# Fitting a helical minibinder to a bacterial SCP2 domain

Oily side chains and charged groups sit close together on the surface this binder faces. A partner has to cover phenylalanines, leucines and isoleucines while leaving the neighboring lysines and arginine with water or a polar partner. The target is a bacterial SCP2 domain-containing protein, possibly just one domain of it, and the binder is a 63-residue minibinder with three helices. All structures and binding outcomes here are computed rather than measured.

Target sequence: MKFTFLLFILYLKLKKASKKNPEFQEYIKKEKTKVLIKTADGKRGRMFIFDNGKFSSVPGGDQKEFDVALVWKDADTAFKVMASEDLNESMEASYDGRVVFEGDTLQALWFTGATTFITGKK

Starting binder sequence: QYNRFAIVLAVMEIKLIFYLDILKDEEIFEKLFKKFEEVGEEELEKYVEEVEEEYEERRRRRQ

Here is the predicted structure of the unmutated complex.
């Protein structure tokens, strides 16, 4: 399943940054946040866990102890949007409900900052 | 209409694909995906790092 594969790649990149990137280590140093990315039916997903400088991850979409969840309509939709280079497609998916947020959206915003560290080869 | 939700979503989602430039290469993507289906996460992690290093070496030689 390509959706599950992409979440694993995200885990690998965040794990590497947590061990080798001093700026990323400082960014996550004082944060306690659980971010779940999942399908609506709960069959697929992965949780990304930040605990005061420690990073870990748990596969699976059927998890309830998250601070914020990104909930995709289904896995094929999620993969198509995530693989797109078009920012308009991501915005349209948010407007039409193909993806929704559950929980604390301020922590979702914090998480976007975390992901910018692993794309730093821009 | 909440543009900040769309911005959060766009940043996280676009960055996933660009972690490894090689994921844009359809042949390499399918090779890694097939491996993902065959082996556990620890063995795949090592394999992905090896493929990434080889790809970066090729690009450096072309520049």
């Amino acid at each position: 399943m390509k959706f599950t594969f992409l979440l694993f790649i995200l885990y690998l990149k965040l794990k590497k940054a947590s061990k080798k990137n001093p700026e990323f280590q400082e960014y996550i140093k004082k944060e306690k946040t659980k971010v779940l990315i999942k399908t609506a039916d709960g069959k697929r997903g992965r949780m990304f866990i930040f605990d005061n400088g420690k990073f870990s991850s748990v596969p699976g979409g059927d998890q309830k102890e998250f601070d914020v969840a990104l909930v995709w309509k289904d896995a094929d939709t999620a993969f198509k949007v995530m693989a797109s280079e078009d920012l308009n497609e991501s915005m349209e998916a948010s407007y039409d409900g193909r993806v929704v947020f559950e929980g604390d959206t301020l922590q979702a915003l914090w998480f976007t900052g975390a992901t910018t560290f692993i794309t730093g080869k821009k | 209409q909440y543009n900040r939700f769309a911005i959060v979503l766009a940043v996280m989602e676009i960055k996933l694909i660009f972690y490894l430039d090689i994921l844009k290469d359809e042949e390499i993507f399918e090779k890694l995906f097939k491996k993902f289906e065959e082996v556990g996460e620890e063995e795949l992690e090592k394999y992905v790092e090896e493929v990434e290093e080889e790809y970066e070496e090729r690009r450096r030689r072309r520049q």

Every mutation is in the binder, and each trial is built on and compared with the best design so far. Target residues are always labeled as such.

## The face of the target's N-terminal helix

Trial 1 makes p.Leu32Ala, and the predicted effect is weaker binding. Leu32, in binder helix 2, rests against target Phe5, whereas the alanine variant yields no reliable pose. A smaller hydrophobic surface may matter in this particular design, but without a pose that remains a guess.

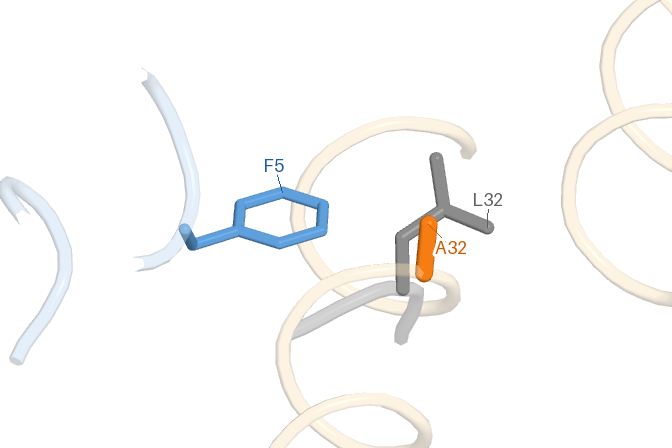
The p.Leu32Ala site beside target Phe5, with the old side chain gray, the new one orange and target residues blue. Only one of the repeated predictions is pictured each time, with dashes for its possible hydrogen bonds; the discussion ignores those that don't recur across predictions.

In trial 2, the p.Leu44Ser variant is predicted to bind better than the starting design. Serine, in helix 3, still touches target Phe8 as leucine did. Elsewhere, binder Val48 reaches target Ile9 and binder Ile17 leaves target Leu6. The smaller side chain may let the helices settle differently. This mutation is carried forward.

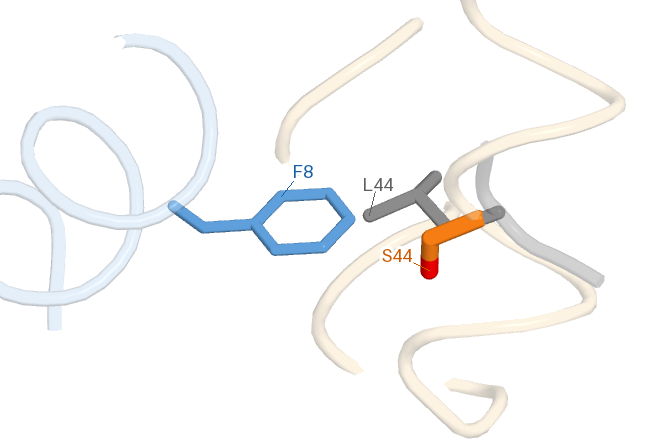
The p.Leu44Ser site with target Phe8.

Trial 3 combines p.Phe29Ile, p.Leu32Ile and p.Phe36Tyr, which together are predicted to reduce affinity. All lie in helix 2. Phe29 spans target Lys2, Phe5, Leu6 and Phe79, but isoleucine only grazes target Phe5. Ile32 keeps its predecessor's contact, and Tyr36 retains target Phe5 and Phe8 while losing target Thr4. Losing the broad ring at 29 is a plausible cause, though it is not isolated.

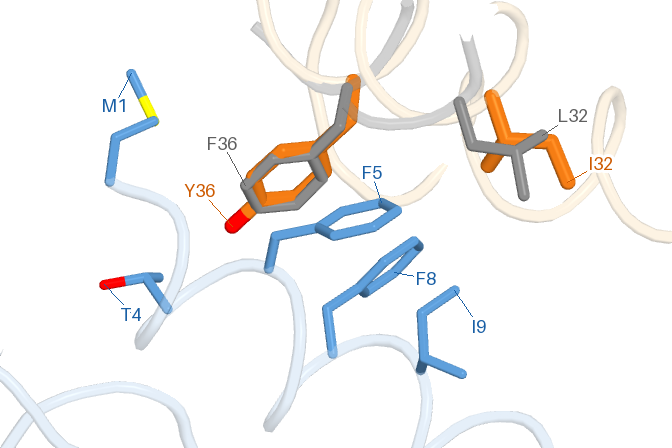
The p.Phe36Tyr and p.Leu32Ile sites with target Met1, Thr4, Phe5, Phe8 and Ile9.

What p.Phe29Glu and p.Glu41Phe do to predicted binding in trial 4 is reduce it sharply. No dependable pose emerges. One mutation puts a charge in a largely oily pocket. The other removes the helix 3 glutamate that lies against target Phe8 and forms a salt bridge with target Arg46. Either could be costly.

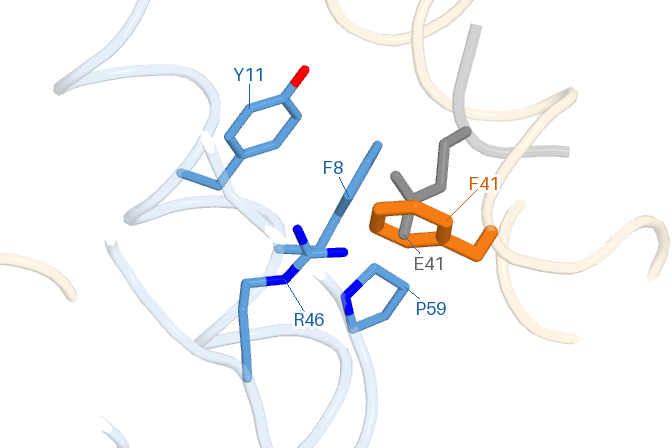
The p.Glu41Phe site with target Phe8, Tyr11, Arg46 and Pro59.

For trial 5, with p.Phe18Thr, p.Phe29Ile and p.Glu52Tyr, affinity is predicted to be severely compromised. The variant cannot be placed with confidence. It gives up the ring at 29, the helix 1 ring that covers target Leu6 and Ile9, and a helix 3 salt bridge to target Lys13. Their separate costs are unknown.

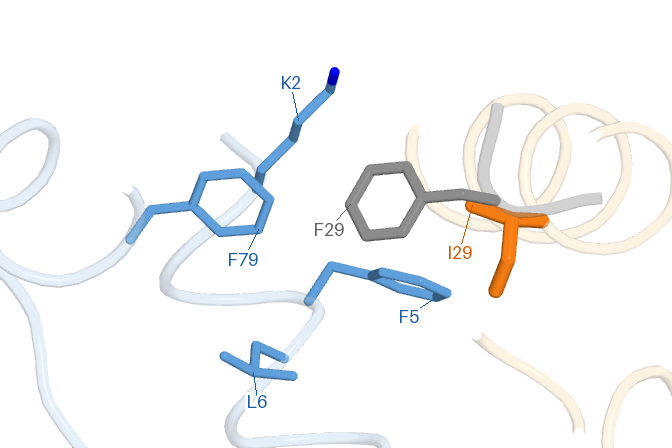
The p.Phe29Ile site with target Lys2, Phe5, Leu6 and Phe79.

## Binder helix 1 and the contact with target Arg46

Trial 6 brings p.Leu9Gln, p.Phe18Leu and p.Glu41Ser, and binding is expected to weaken. Leu9 brushes target Leu109 and Thr112, while glutamine finds no stable partner. Leu18 only skims target Leu10 in place of the earlier packing on target Leu6 and Ile9. Ser41 stays against target Phe8 but loses the salt bridge, so several losses could contribute.

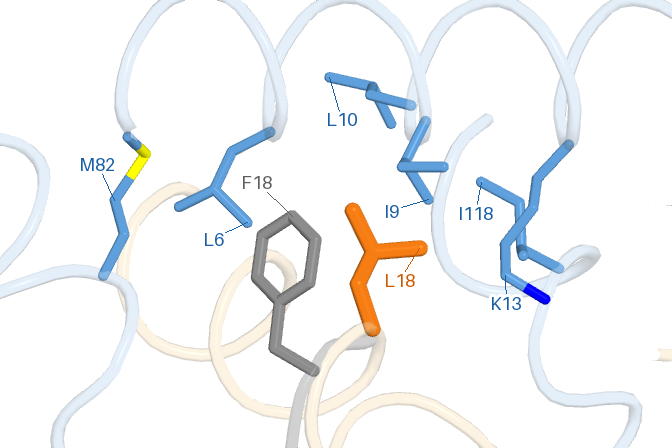
The p.Phe18Leu site with target Leu6, Ile9, Leu10, Lys13, Met82 and Ile118.

According to the prediction, trial 7's variant with p.Glu13Asp, p.Phe36Leu and p.Glu37Tyr binds far worse than the best design so far. Beforehand, Glu13 leans on target Thr116, Phe36 covers target Thr4, Phe5 and Phe8, and Glu37 just reaches target Met1. Afterward there is no trustworthy pose. Shorter reach at 13 or the missing ring at 36 might be responsible.

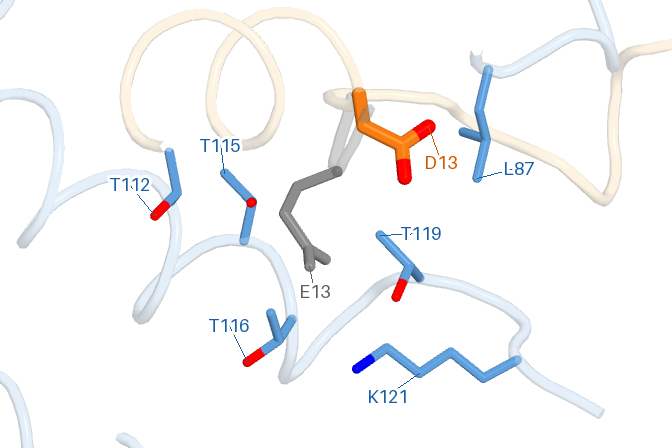
The p.Glu13Asp site with target Leu87, Thr112, Thr115, Thr116, Thr119 and Lys121.

Trial 8 makes p.Glu41Gln alone, which is predicted to reduce affinity greatly. Glutamine has nearly the shape of glutamate and still lies against target Phe8, but the salt bridge to target Arg46 becomes a hydrogen bond. The likely lesson is that the negative charge itself matters. That also fits the unfavorable trials containing phenylalanine or serine here.

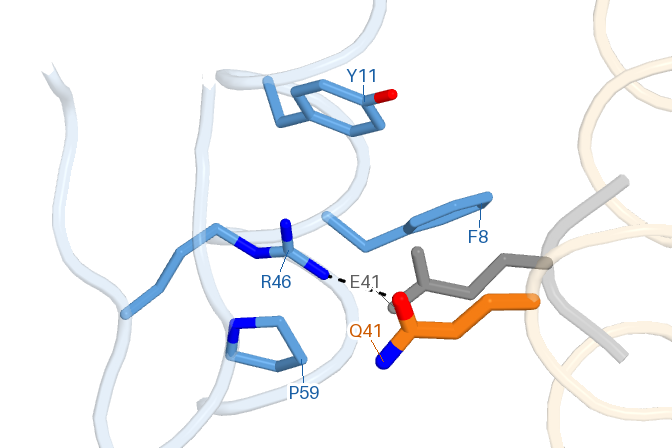
The p.Glu41Gln site with target Phe8, Tyr11, Arg46 and Pro59.

In trial 9, p.Met12Asn and p.Phe18Leu together improve predicted binding. Met12 has only glancing contact with target Leu87 and Ser90, whereas asparagine sits against the former and hydrogen bonds to the latter. Leu18 keeps target Leu6 and Ile9 and adds target Leu10 and Met82. Its much looser fit in trial 6 suggests that its seating depends on the surrounding sequence. Both mutations are kept, and neither can take sole credit.

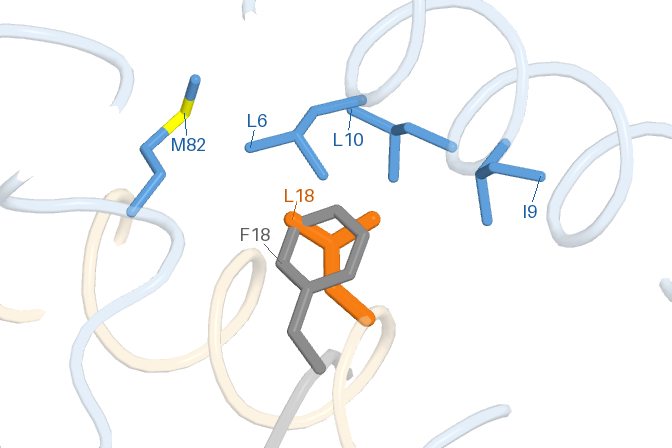
The p.Phe18Leu site with target Leu6, Ile9, Leu10 and Met82.

## Around target Phe5

Trial 10 introduces p.Tyr2Leu, p.Phe5Gly and p.Leu32Ala, and the predicted affinity is compromised. Binder positions 2 and 5 have no lasting target contact before or after, and Ala32 still meets target Phe5, so these contacts do not explain the decline. Glycine might loosen helix 1, since its flexible backbone makes a helix costlier to form.

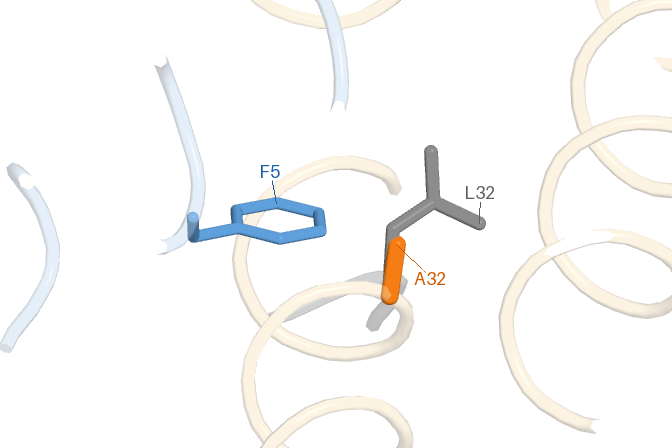
The p.Leu32Ala site next to target Phe5.

The expected effect of p.Phe33Leu, in trial 11, is that binding gets weaker. Phe33, in helix 2, covers target Met1, Lys2 and Phe5, and leucine no longer reaches target Met1. Farther away, binder Arg4 loses its backbone hydrogen bond to target Ser94. The cost may therefore come from a shift in how the whole binder sits.

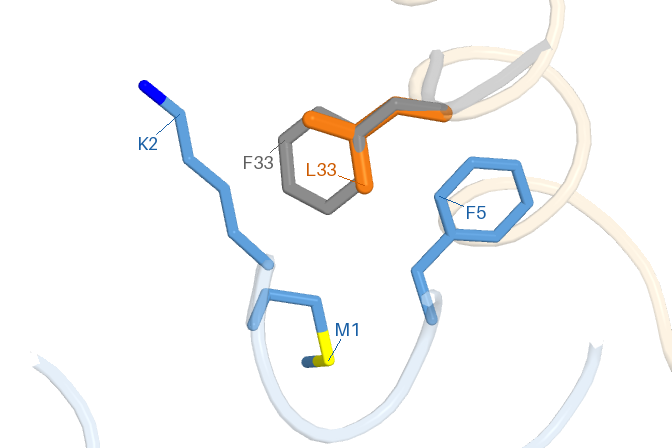
The p.Phe33Leu site with target Met1, Lys2 and Phe5.

## The surface around target Phe101 and its neighbors

Trial 12's variant, with p.Arg4Glu, p.Ala6Gln and p.Asn12Lys, is predicted to bind worse than the best design so far. Arg4 lies against target Tyr95 and makes the backbone hydrogen bond to target Ser94, but glutamate hardly reaches that serine. Gln6 keeps target Leu109 and loses target Phe101. Lys12 keeps target Leu87 without the hydrogen bond to target Ser90. Each change could loosen the hold of helix 1.

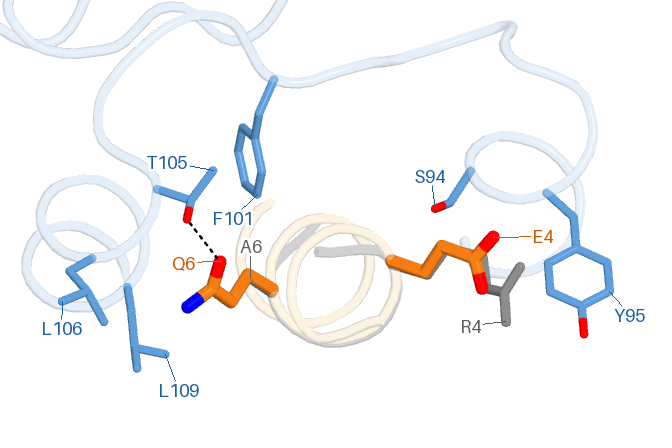
The p.Ala6Gln and p.Arg4Glu sites with target Ser94, Tyr95, Phe101, Thr105, Leu106 and Leu109.

Trial 13 pairs p.Ile7Val with p.Phe33Leu and is predicted to preserve affinity. Valine keeps isoleucine's contacts with target Ser94, Val99, Val100 and Phe101, and adds target Leu70. This time Leu33 retains target Met1, although binder Glu30 loses its salt bridge to target Lys2. Comparison with trial 11 suggests that valine offsets the leucine's cost. The variant is not carried forward.

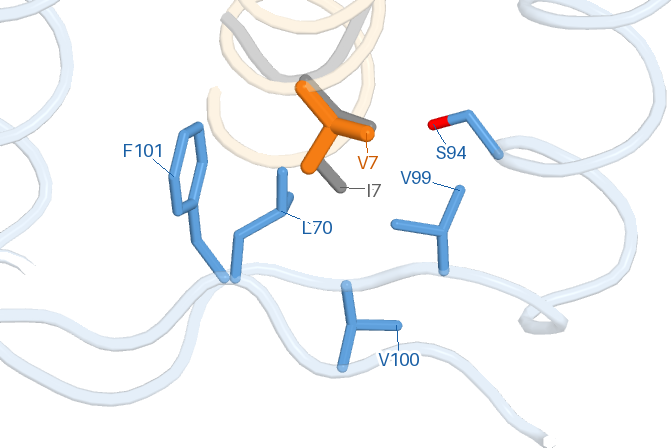
The p.Ile7Val site with target Leu70, Ser94, Val99, Val100 and Phe101.

In trial 14, p.Ile17Met, p.Glu41Val and p.Ser44Val reduce predicted binding drastically. Ile17 normally nestles among target Leu10, Lys13, Thr115 and Ile118, and binder positions 41 and 44 both touch target Phe8. The variant has no credible pose. Given trial 8, removing the charge at 41 could be enough, so little can be concluded about the other mutations.

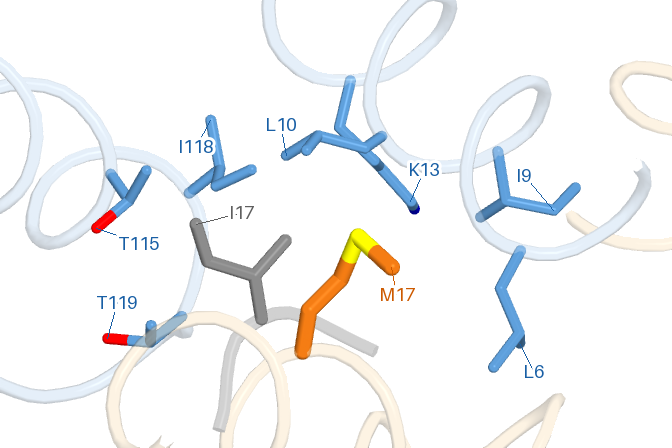
The p.Ile17Met site with target Leu6, Ile9, Leu10, Lys13, Thr115, Ile118 and Thr119.

For trial 15, with p.Tyr2Leu, p.Ile7Val and p.Ala10Leu, the predicted affinity is improved. Position 2 remains without a steady partner, and Val7 again adds target Leu70. Ala10 scarcely reaches target Phe101 and Thr112, while leucine presses against both and against target Phe111. Filling this mostly hydrophobic space is an attractive explanation, though this trial does not isolate it. All three mutations are kept.

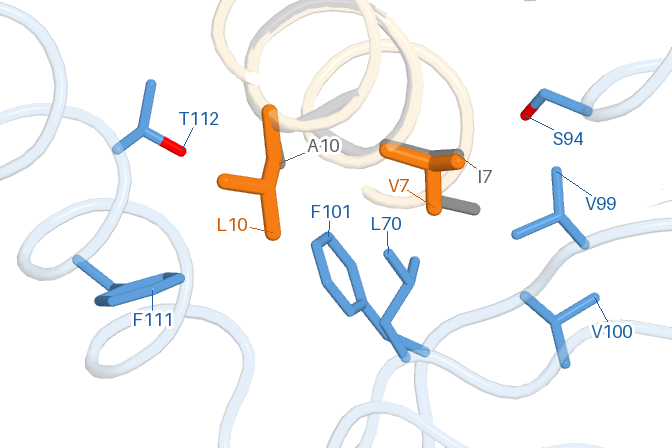
The p.Ile7Val and p.Ala10Leu sites with target Leu70, Ser94, Val99, Val100, Phe101, Phe111 and Thr112.

## Along the target's N-terminal helix, from its lysines to Phe5

Trial 16 makes p.Glu13Gln, p.Asp21Ser and p.Glu52Leu, and the predicted effect is stronger binding. Gln13 keeps the hydrogen bond to target Thr119 but leaves target Thr116. Binder positions 21 and 52 both give up salt bridges to target Lys13: Ser21 still touches that lysine, and Leu52 lies against target Ile9. Ion pairs must repay the cost of shedding water, and these may contribute less than the new hydrophobic contact. The whole set is carried forward.

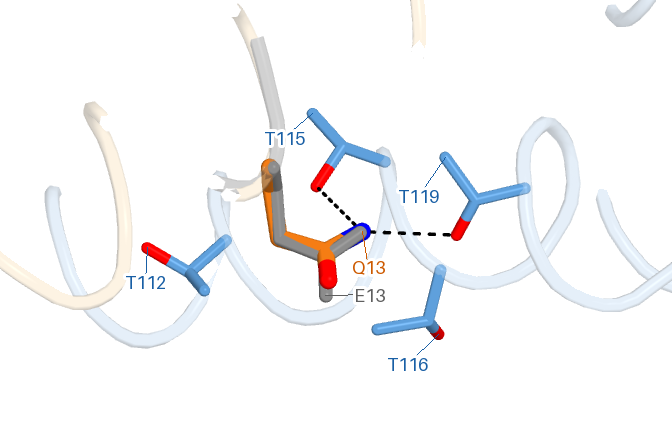
The p.Glu13Gln site with target Thr112, Thr115, Thr116 and Thr119.

According to the prediction, trial 17's p.Glu53Asp variant binds about as well as the best design so far. Glu53, in helix 3, barely reaches target Lys16, and aspartate forms a salt bridge with it. If that pair is exposed to water, it may be worth little. The mutation is not kept.

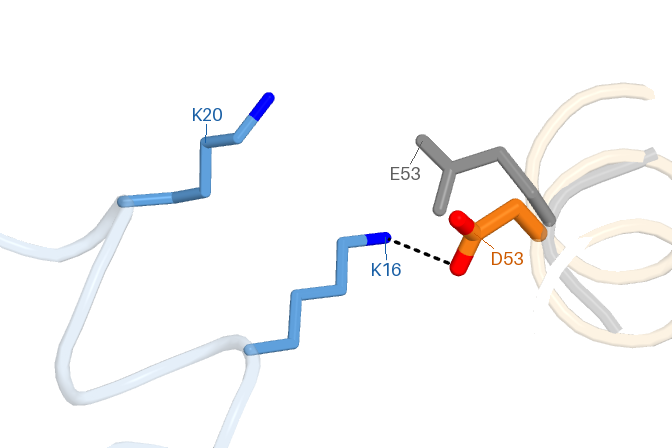
The p.Glu53Asp site with target Lys16 and Lys20.

Trial 18 makes p.Leu32Ala, which is predicted to leave affinity essentially unchanged. Alanine still meets target Phe5, and binder Val48 now touches that ring too. The same mutation is unfavorable in trial 1, so the improved interface may depend less on this leucine. The best design so far stays as it is.

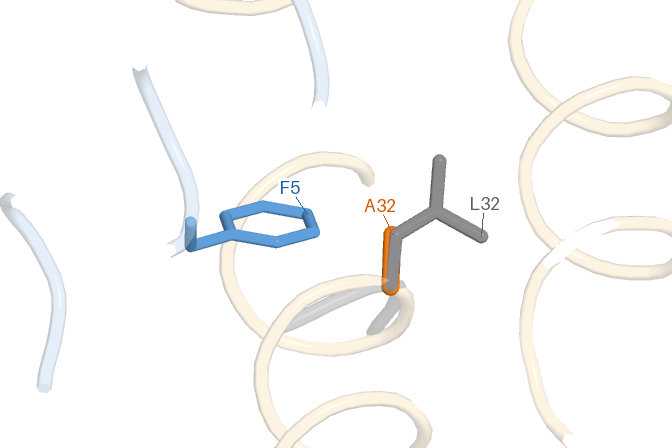
The p.Leu32Ala site and target Phe5.

## The assembled interface

The best design overall comes from trial 16. It carries p.Tyr2Leu, p.Ile7Val, p.Ala10Leu, p.Met12Asn, p.Glu13Gln, p.Phe18Leu, p.Asp21Ser, p.Leu44Ser and p.Glu52Leu. It is predicted to bind far better than the starting design, with a confidently modelled interface.

Final binder sequence: QLNRFAVVLLVNQIKLILYLSILKDEEIFEKLFKKFEEVGEEESEKYVEEVLEEYEERRRRRQ

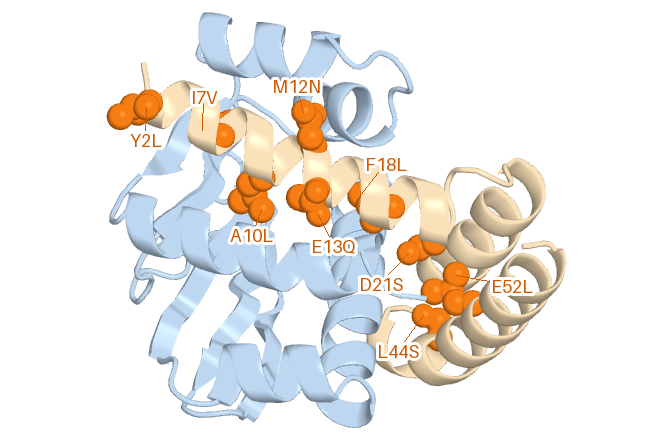
The whole final complex, with the target pale blue, the binder pale orange and side chains that differ from the start as orange spheres.

## What this target wants from a binder

The predictions favor broad hydrophobic coverage. In binder helix 1, that means Ala6, Val7 and Leu10 around target Phe101, with Ile17 and Leu18 against the target's N-terminal helix. Helix 2 favors phenylalanines at 29, 33 and 36 around target Phe5, although only 33 is tested alone. Leu32 appears dispensable in the improved design. In helix 3, a small serine at 44 is preferred to leucine, and Leu52 adds contact with target Ile9.

Among polar contacts, the strongest evidence supports a negative charge at binder position 41, facing target Arg46. The favored design also has hydrogen bonds from binder Arg4 to target Ser94 and Tyr95, from binder Asn12 to target Ser90, and from binder Gln13 to target Thr119.

The predictions argue against neutralizing Glu41 and, less directly, against shrinking the helix 2 aromatics or putting glycine in helix 1. They give little reason to collect salt bridges for their own sake, since those from binder positions 21, 52 and 53 appear optional. Mutations that the predictions favor as a group are best kept together until each is tested alone.